# Tuning a minibinder against a CpcT/CpeT chromophore lyase

The target is a Bacteroidota chromophore lyase, CpcT/CpeT, or possibly one domain of it: MFSCQNSKNKNPEISITEKPEKIDAELEELFNLMQGSFNSEKQSITDSTYFNISLHMYPVWEEKGYFLYVEQAMFAQQDKPYRQRIYKLKRLDETSFTSSIYTILNDSLWVGKWKSPKDFDSLEFEDLSLRNGCDVILVKSGENHFKGRTREYSCESTLRGASYATSEVVITADKIISWDRGFDPEGHQVWGAELGGYIFEKQSNNP

The starting binder has 76 residues: DEEVEEKVEKFAKAMKNAGDLDDDEDVIKKLYEKMADLLREIGVDPVEVARKILEDDDGLDEELKEVARRLIELLE

Predicted starting complex, target first:
Amino acid sequence: MFSCQNSKNKNPEISITEKPEKIDAELEELFNLMQGSFNSEKQSITDSTYFNISLHMYPVWEEKGYFLYVEQAMFAQQDKPYRQRIYKLKRLDETSFTSSIYTILNDSLWVGKWKSPKDFDSLEFEDLSLRNGCDVILVKSGENHFKGRTREYSCESTLRGASYATSEVVITADKIISWDRGFDPEGHQVWGAELGGYIFEKQSNNP
Amino acid sequence: DEEVEEKVEKFAKAMKNAGDLDDDEDVIKKLYEKMADLLREIGVDPVEVARKILEDDDGLDEELKEVARRLIELLE
Repeated sequence: MFSCQNSKNKNPEISITEKPEKIDAELEELFNLMQGSFNSEKQSITDSTYFNISLHMYPVWEEKGYFLYVEQAMFAQQDKPYRQRIYKLKRLDETSFTSSIYTILNDSLWVGKWKSPKDFDSLEFEDLSLRNGCDVILVKSGENHFKGRTREYSCESTLRGASYATSEVVITADKIISWDRGFDPEGHQVWGAELGGYIFEKQSNNP
Repeated sequence: DEEVEEKVEKFAKAMKNAGDLDDDEDVIKKLYEKMADLLREIGVDPVEVARKILEDDDGLDEELKEVARRLIELLE
């Protein structure tokens, strides 16, 4: 019967639908702009209150959709990243896209794997957890230019007395600007950079 | 030392600017571990500095005091 489910089925619906029948050119453009290795070295030199952070974003599961493995570390200590995520990109409507953010159970197993993205074929999807309410909504704002932000109040944050977080991004051919902040219930900023986000400049990949 | 205090203040501001964007305790711990390592590289005991910052009752920047509390919590 249709209502009987195999209780051993651990597969989330994250990848049930295969690739679309037609190529979505704007989604392909966004996905391509987000790929690569980036860092904030130039920014850290001009303003010492910003760290030099490495950001690696590389496709995984290319036959299943638009997924990126994301690894962030202090540039000098990339063997010990402080943040690892899976991003899933999809079109939301005629004008907008979403980037959904997943955390990874036992993420130490995946350190450095942006160099070997096919290793993620062995990652069990039940080891991913969606960060509810923290989707970034992106729109194209020009040739090779996308802007995005989280929905108002929907991304919960409890760090330092916050009640919600915001993320604002600008994605271009040569950089990703990411500005993440947390706010208390009265709208006072309680964490994050006050004068602007991190500027991640795309590095020349060794083709 | 004034040199050390200045560097800790810059680390605290840089830590806030790094954007602790999510509530993931593991991410937060890893970032503070990196800060402690950087202090040690310049010959500074992060716990001693953190305690001095917390002993200052002059209404210092709460962001700096939070960094100090987290360093002690992490390293003890």

The target site combines strand residues, including Met74, Tyr82, Arg83 and Tyr198, with loops carrying Thr49, Phe51, Gln77, Lys80, Arg160 and the stretch from Gln189 to Glu194.

All structures and outcomes here are computed, not measured. Each round makes one or more swaps in the best binder so far, called the reference, and is compared with it.

## p.Lys16Arg, p.Leu21Val and p.Glu66Leu

What comes of swaps in helices 1, 2 and 5? Together they are predicted to improve binding, and the variant becomes the reference. The start has no reliable pose, but now Arg16 forms a salt bridge with target Glu194 and hydrogen-bonds to the target backbone at Gln189, Val190 and Gly192, despite the like charge of nearby target Arg160. Val21 rests on target Tyr82, while Leu66 only grazes target Arg160. No swap can take sole credit.

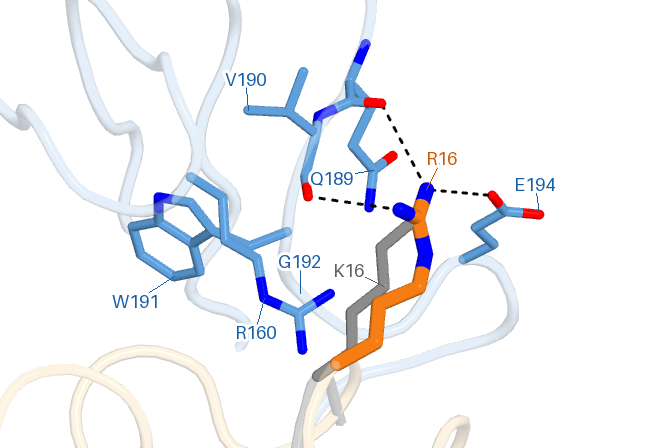
The p.Lys16Arg swap near target Arg160, Gln189 and Glu194, with the old side chain gray, the new one orange and target residues blue. Only one of the repeated predictions is pictured each time, with dashes for its possible hydrogen bonds; the discussion ignores those that don't recur across predictions.

## p.Lys13Arg, p.Arg16Lys and p.Val21Phe

How does trading the basic residues in helix 1 while enlarging position 21 fare? The variant ranks far lower. In the reference, Lys13 leans on target Thr49, Arg16 grips the target's Glu194 loop and Val21 meets target Tyr82. The variant cannot be placed with confidence. Lysine's poorer hydrogen-bonding capacity or phenylalanine's bulk could contribute.

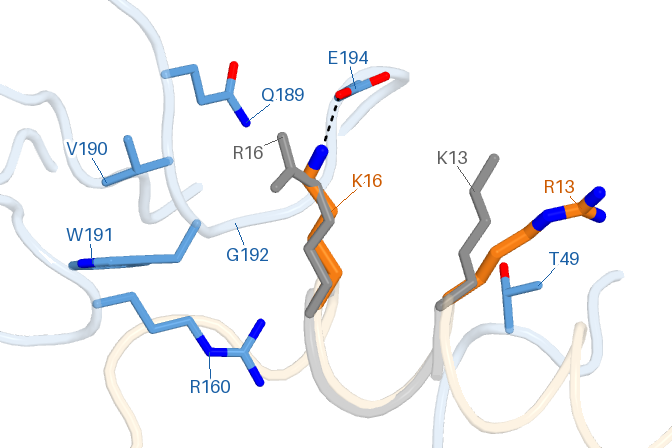
The p.Arg16Lys and p.Lys13Arg swaps with target Thr49, Arg160 and Glu194.

## p.Arg16Lys, p.Ala18Lys and p.Asp20Pro

What about lysines in helix 1 and the following loop, plus proline in helix 2? This is expected to reduce affinity sharply, and no dependable pose emerges. Besides altering Arg16, it replaces Ala18, which lies against target Phe51, and Asp20, which pairs with target Arg83. Proline cannot supply that negative charge, one of several possible causes.

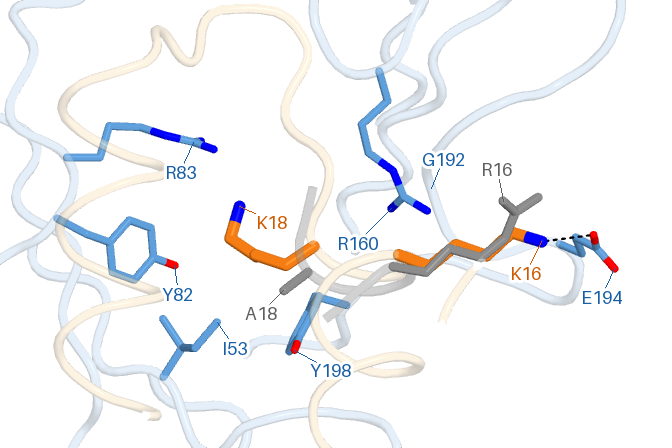
The p.Arg16Lys and p.Ala18Lys swaps with target Tyr82, Arg83 and Glu194.

## p.Arg70Tyr

What does an aromatic ring do in helix 5? It is predicted to impair binding. Arg70 sits near target Arg160, so removing its charge might be expected to ease repulsion, yet the pose becomes uncertain. The contacts do not explain this.

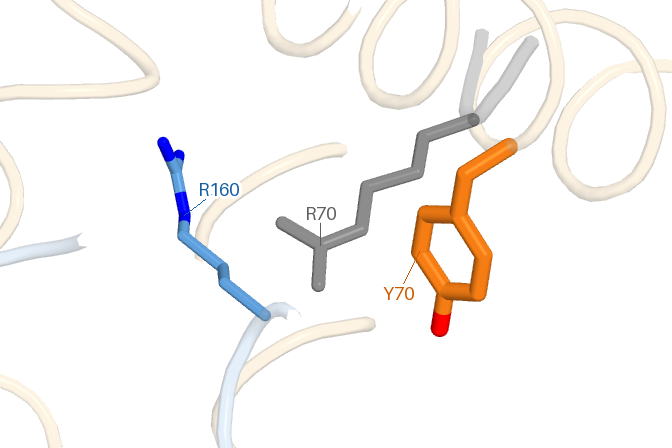
The p.Arg70Tyr variant overlaid on the earlier pose, beside target Arg160.

## p.Asp24Asn, p.Lys34Leu and p.Glu63Lys

How do charge changes in a loop and helices 3 and 5 play out? They are predicted to be severely damaging, leaving no trustworthy pose. Asp24 only brushes target Pro81 and Tyr82, as Lys34 does target Gln77. Glu63, however, forms a salt bridge with target Arg160, which a lysine would plausibly repel.

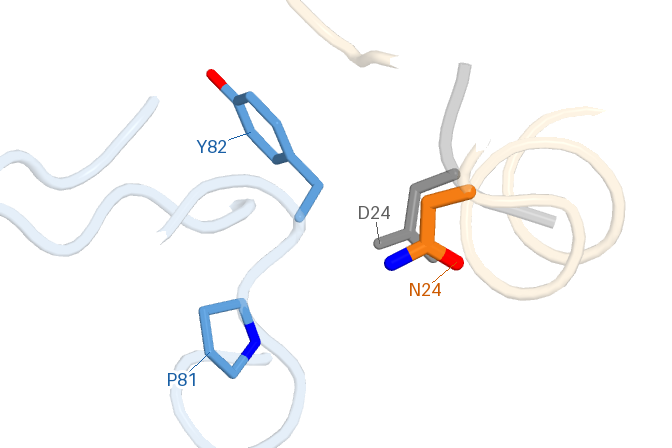
The p.Asp24Asn swap near target Pro81 and Tyr82.

## p.Lys10Arg

Where does exchanging one positive side chain for another in helix 1 lead? The design ranks lower and has no convincing placement. Lys10 makes only glancing contact with target Ser48 and Thr49, which offers no clear reason.

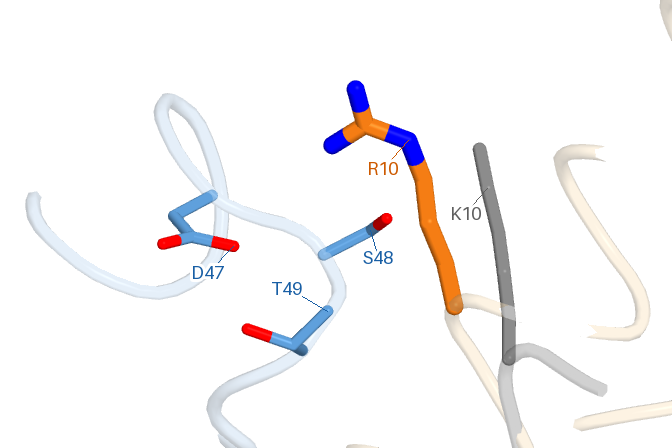
The p.Lys10Arg swap beside target Asp47, Ser48 and Thr49.

## p.Asp24Glu, p.Leu31Ile and p.Lys34Gln

What follows from swaps in helix 3 and the loop before it? They are expected to reduce affinity. The binder shifts: Ile31 meets target Tyr82, whereas Leu31 lay on target Phe51 and Met74. Gln34 hydrogen-bonds to the backbone of target Lys80, Glu24 skims target Arg85, and binder Asp22 pairs with target Arg85 and Arg131. Meanwhile, Arg16 lets go of target Gln189 and Val21 leaves target Tyr82. The new contacts apparently fail to repay those lost.

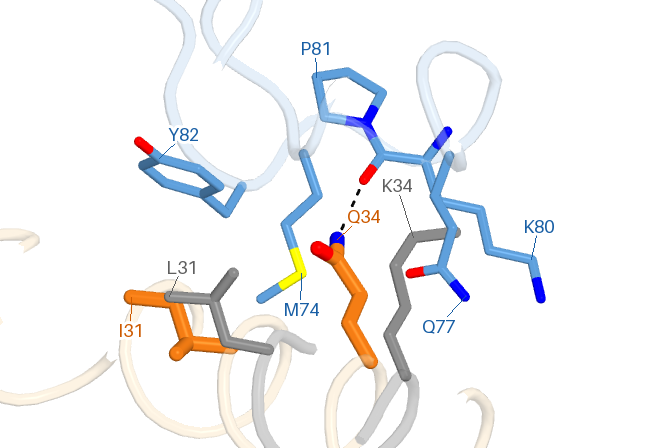
The p.Lys34Gln and p.Leu31Ile swaps with target Met74, Gln77 and Tyr82, the old binder overlaid on the new pose.

## p.Val21Trp

How does the largest side chain fare in helix 2? It is predicted to impair binding. Valine nestles against target Tyr82, whereas tryptophan yields no reliable pose. Together with the phenylalanine variant, this suggests limited room.

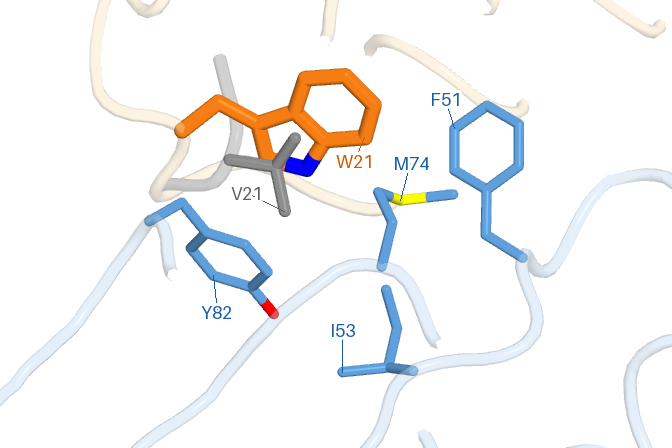
The p.Val21Trp swap among target Phe51, Ile53, Met74 and Tyr82.

## p.Glu63Asn

What happens when this helix 5 acid becomes a shorter, neutral amide? It is expected to enhance affinity greatly, giving a new reference. A hydrogen bond replaces the salt bridge to target Arg160, and binder Arg16 gains packing against target Arg160, Trp191 and Glu194. Asparagine may keep a polar partner for the target arginine while letting Arg16 settle more closely.

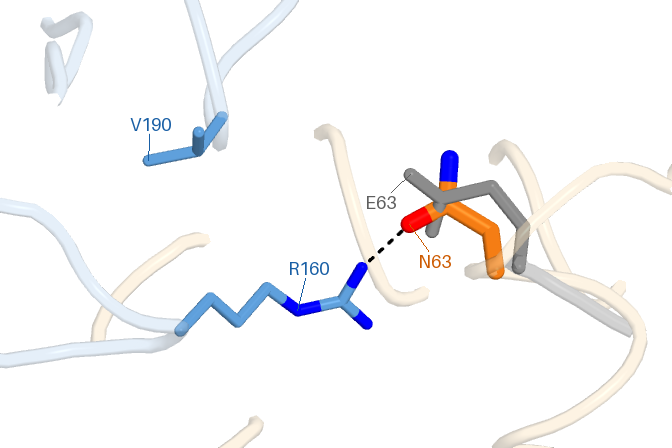
The p.Glu63Asn swap with target Arg160 and Val190.

## p.Arg16Lys, p.Val21Ile and p.Met35Gln

What of modest swaps across helices 1, 2 and 3? The variant ranks much lower. Lys16 keeps the salt bridge to target Glu194 but loses the hydrogen bond to target Gln189 and the packing on target Arg160. Ile21 stays on target Tyr82 while trading target Met74 for Phe51. Position 35 has no lasting target contact either way. Arginine's broad guanidinium group may matter beyond its charge, though no variant tests this alone.

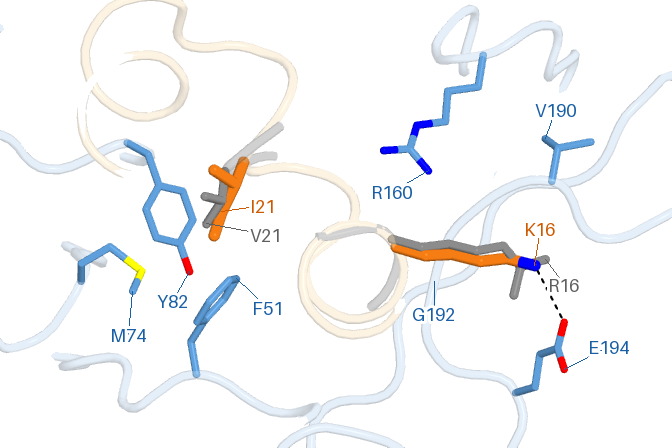
The p.Arg16Lys and p.Val21Ile swaps with target Phe51, Tyr82, Arg160 and Glu194.

## p.Asp20Glu

What does lengthening an acid in helix 2 do? It is predicted to impair binding severely. Asp20 lies against target Tyr82, while the glutamate variant cannot be reliably positioned. The charge is unchanged, and the contacts reveal no cause.

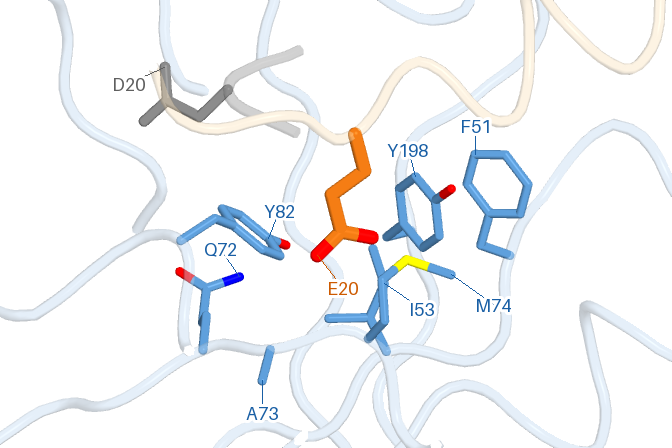
The p.Asp20Glu variant overlaid on the earlier pose, near target Phe51, Met74 and Tyr82.

## p.Ala18Asn, p.Val27Ala and p.Lys30Phe

How does an amide in a loop combine with two swaps in helix 3? The set is predicted to be advantageous and becomes the reference. Where Ala18 touched target Phe51, Asn18 hydrogen-bonds to target Tyr82 and lies on target Tyr198. Phe30 extends lysine's contact with target Gln77 to Met74 and Ala76, nonpolar neighbors that should suit a ring. Ala27, like the valine before it, stays peripheral. The individual contributions cannot be separated.

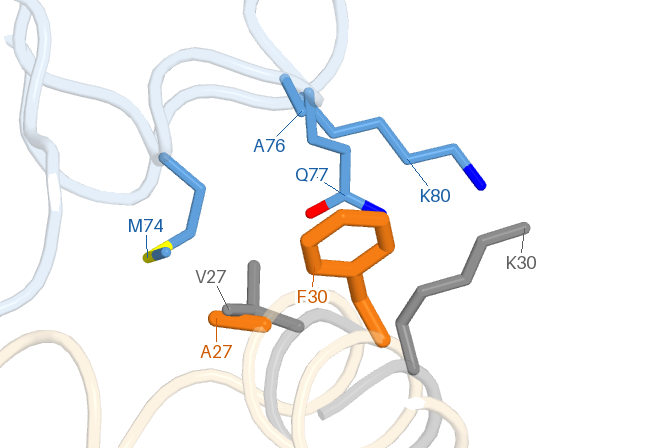
The p.Lys30Phe and p.Val27Ala swaps with target Met74, Ala76, Gln77 and Lys80.

## p.Gly19Phe, p.Asp26Gln and p.Phe30Thr

What results from adding a ring to helix 2 while removing a ring and a charge from helix 3? The design ranks far lower, with no credible pose. Gly19 skirts target Leu159 and Trp191, Asp26 lies against target Lys80, and Phe30 covers target Met74. Crowding at position 19 or lost packing at 30 could be responsible.

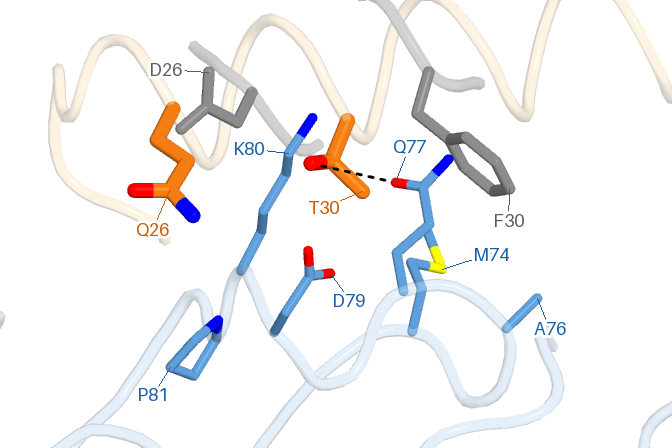
The p.Phe30Thr and p.Asp26Gln swaps with target Met74, Gln77 and Lys80.

## p.Asn17Asp, p.Asp24Val and p.Leu66Ile

And an acid in helix 1, with β-branched residues in a loop and helix 5? These are expected to reduce affinity markedly, and the placement becomes unreliable. Asn17 hydrogen-bonds to the backbone of target Thr49, Asp24 rests on target Tyr82, and Leu66 scarcely reaches target Arg160. Aspartate lacks asparagine's donor group, which may matter at position 17.

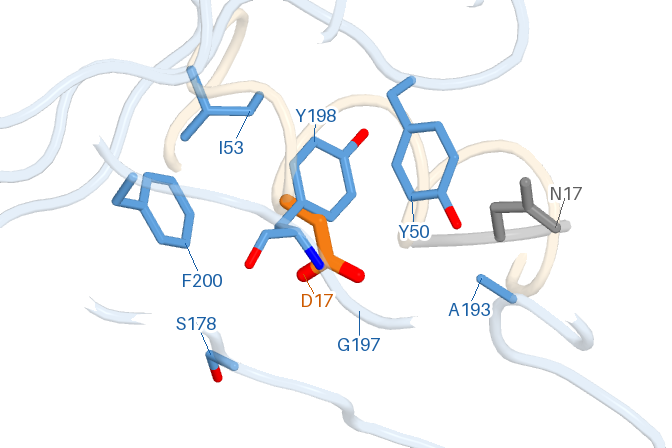
The p.Asn17Asp variant overlaid on the earlier pose, near target Tyr50, Ala193 and Tyr198.

## p.Gly19Pro

How does a rigid residue fare in place of glycine in helix 2? It is predicted to be highly damaging. Pro19 actually packs against target Leu159 and Trp191, which glycine only brushes, so the contacts do not account for the drop. This spot may need glycine's small size or backbone freedom.

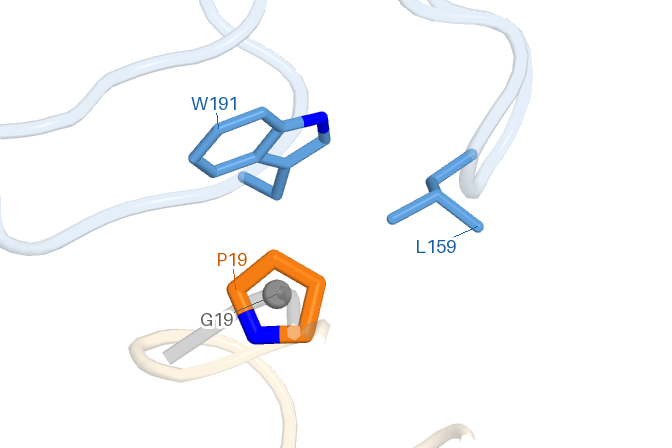
The p.Gly19Pro swap beside target Leu159 and Trp191.

## p.Asp20Glu, p.Asp24Asn and p.Asp26Glu

What if aspartates change together from helix 2 to helix 3? The combination is predicted to be tolerated, ranking about level, and the reference stays. Glu20 keeps the salt bridge to target Arg83 and adds target Arg85, though it nears the like-charged target Asp180. Asn24 remains on target Tyr82, and Glu26 gains a salt bridge with target Lys80. Since p.Asp20Glu alone ranked far lower in an earlier reference, its effect seems to depend on context.

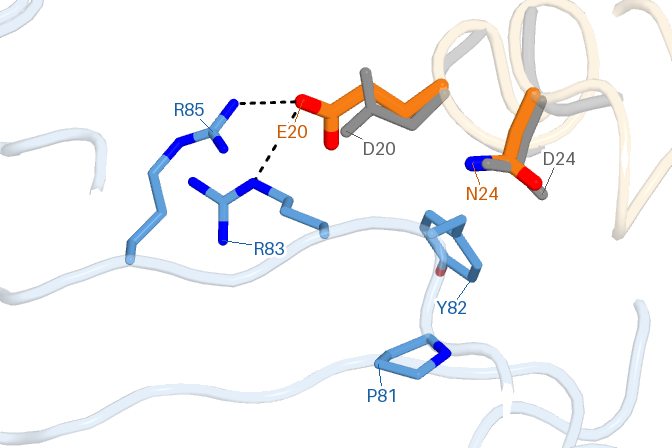
The p.Asp20Glu and p.Asp24Asn swaps with target Tyr82, Arg83 and Arg85.

## p.Ala14Arg, p.Ala27Gly and p.Leu31Phe

What comes of resizing side chains in helices 1 and 3? The variant ranks much lower and lacks a dependable pose. Ala14 and Leu31 both pack on target Phe51, so larger replacements may crowd it. Ala27 only grazes target Met74 and Gln77, but glycine could loosen its helix.

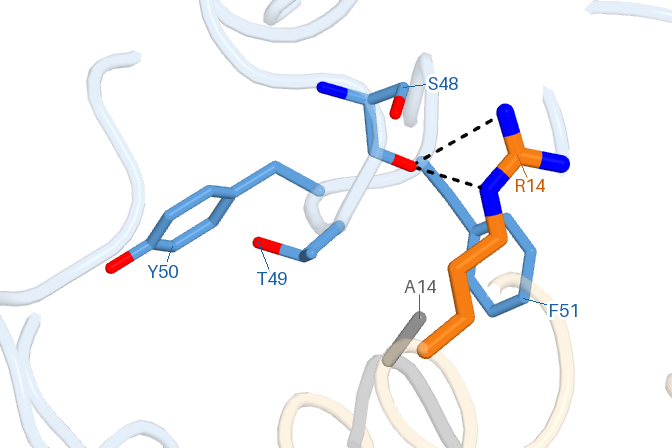
The p.Ala14Arg swap with target Ser48, Thr49, Tyr50 and Phe51.

## The resulting design

The best design carries p.Lys16Arg, p.Ala18Asn, p.Leu21Val, p.Val27Ala, p.Lys30Phe, p.Glu63Asn and p.Glu66Leu. It ranks far above the start, with a confidently predicted interface.

Its sequence is: DEEVEEKVEKFAKAMRNNGDVDDDEDAIKFLYEKMADLLREIGVDPVEVARKILEDDDGLDENLKLVARRLIELLE

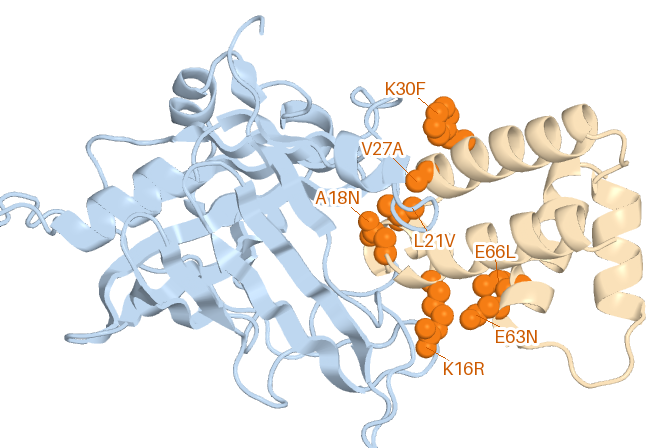
The whole final complex, with the target pale blue, the binder pale orange and side chains that differ from the start as orange spheres.

## What this target wants

The predictions favor arginine at binder position 16, engaging target Glu194 and the neighboring backbone, and a neutral amide at 63 facing target Arg160. The latter is the only gain traced to a single swap.

Around target Phe51, Met74 and Tyr82, they favor compact nonpolar residues at binder positions 14 and 21, leucine at 31 and an aromatic ring at 30. Binder Asn17 and Asn18 supply hydrogen bonds, while acids at 20, 22 and 26 sit by target Arg83, Arg160 and Lys80, respectively. Much of this evidence comes from combined swaps.

The predictions argue against bulk at binder position 21, replacing Gly19 and, less directly, lysine at 16 or 63. They also favor keeping Lys10 and Arg70, for reasons the contacts leave open. Neither a conservative swap nor an extra contact guarantees better predicted binding.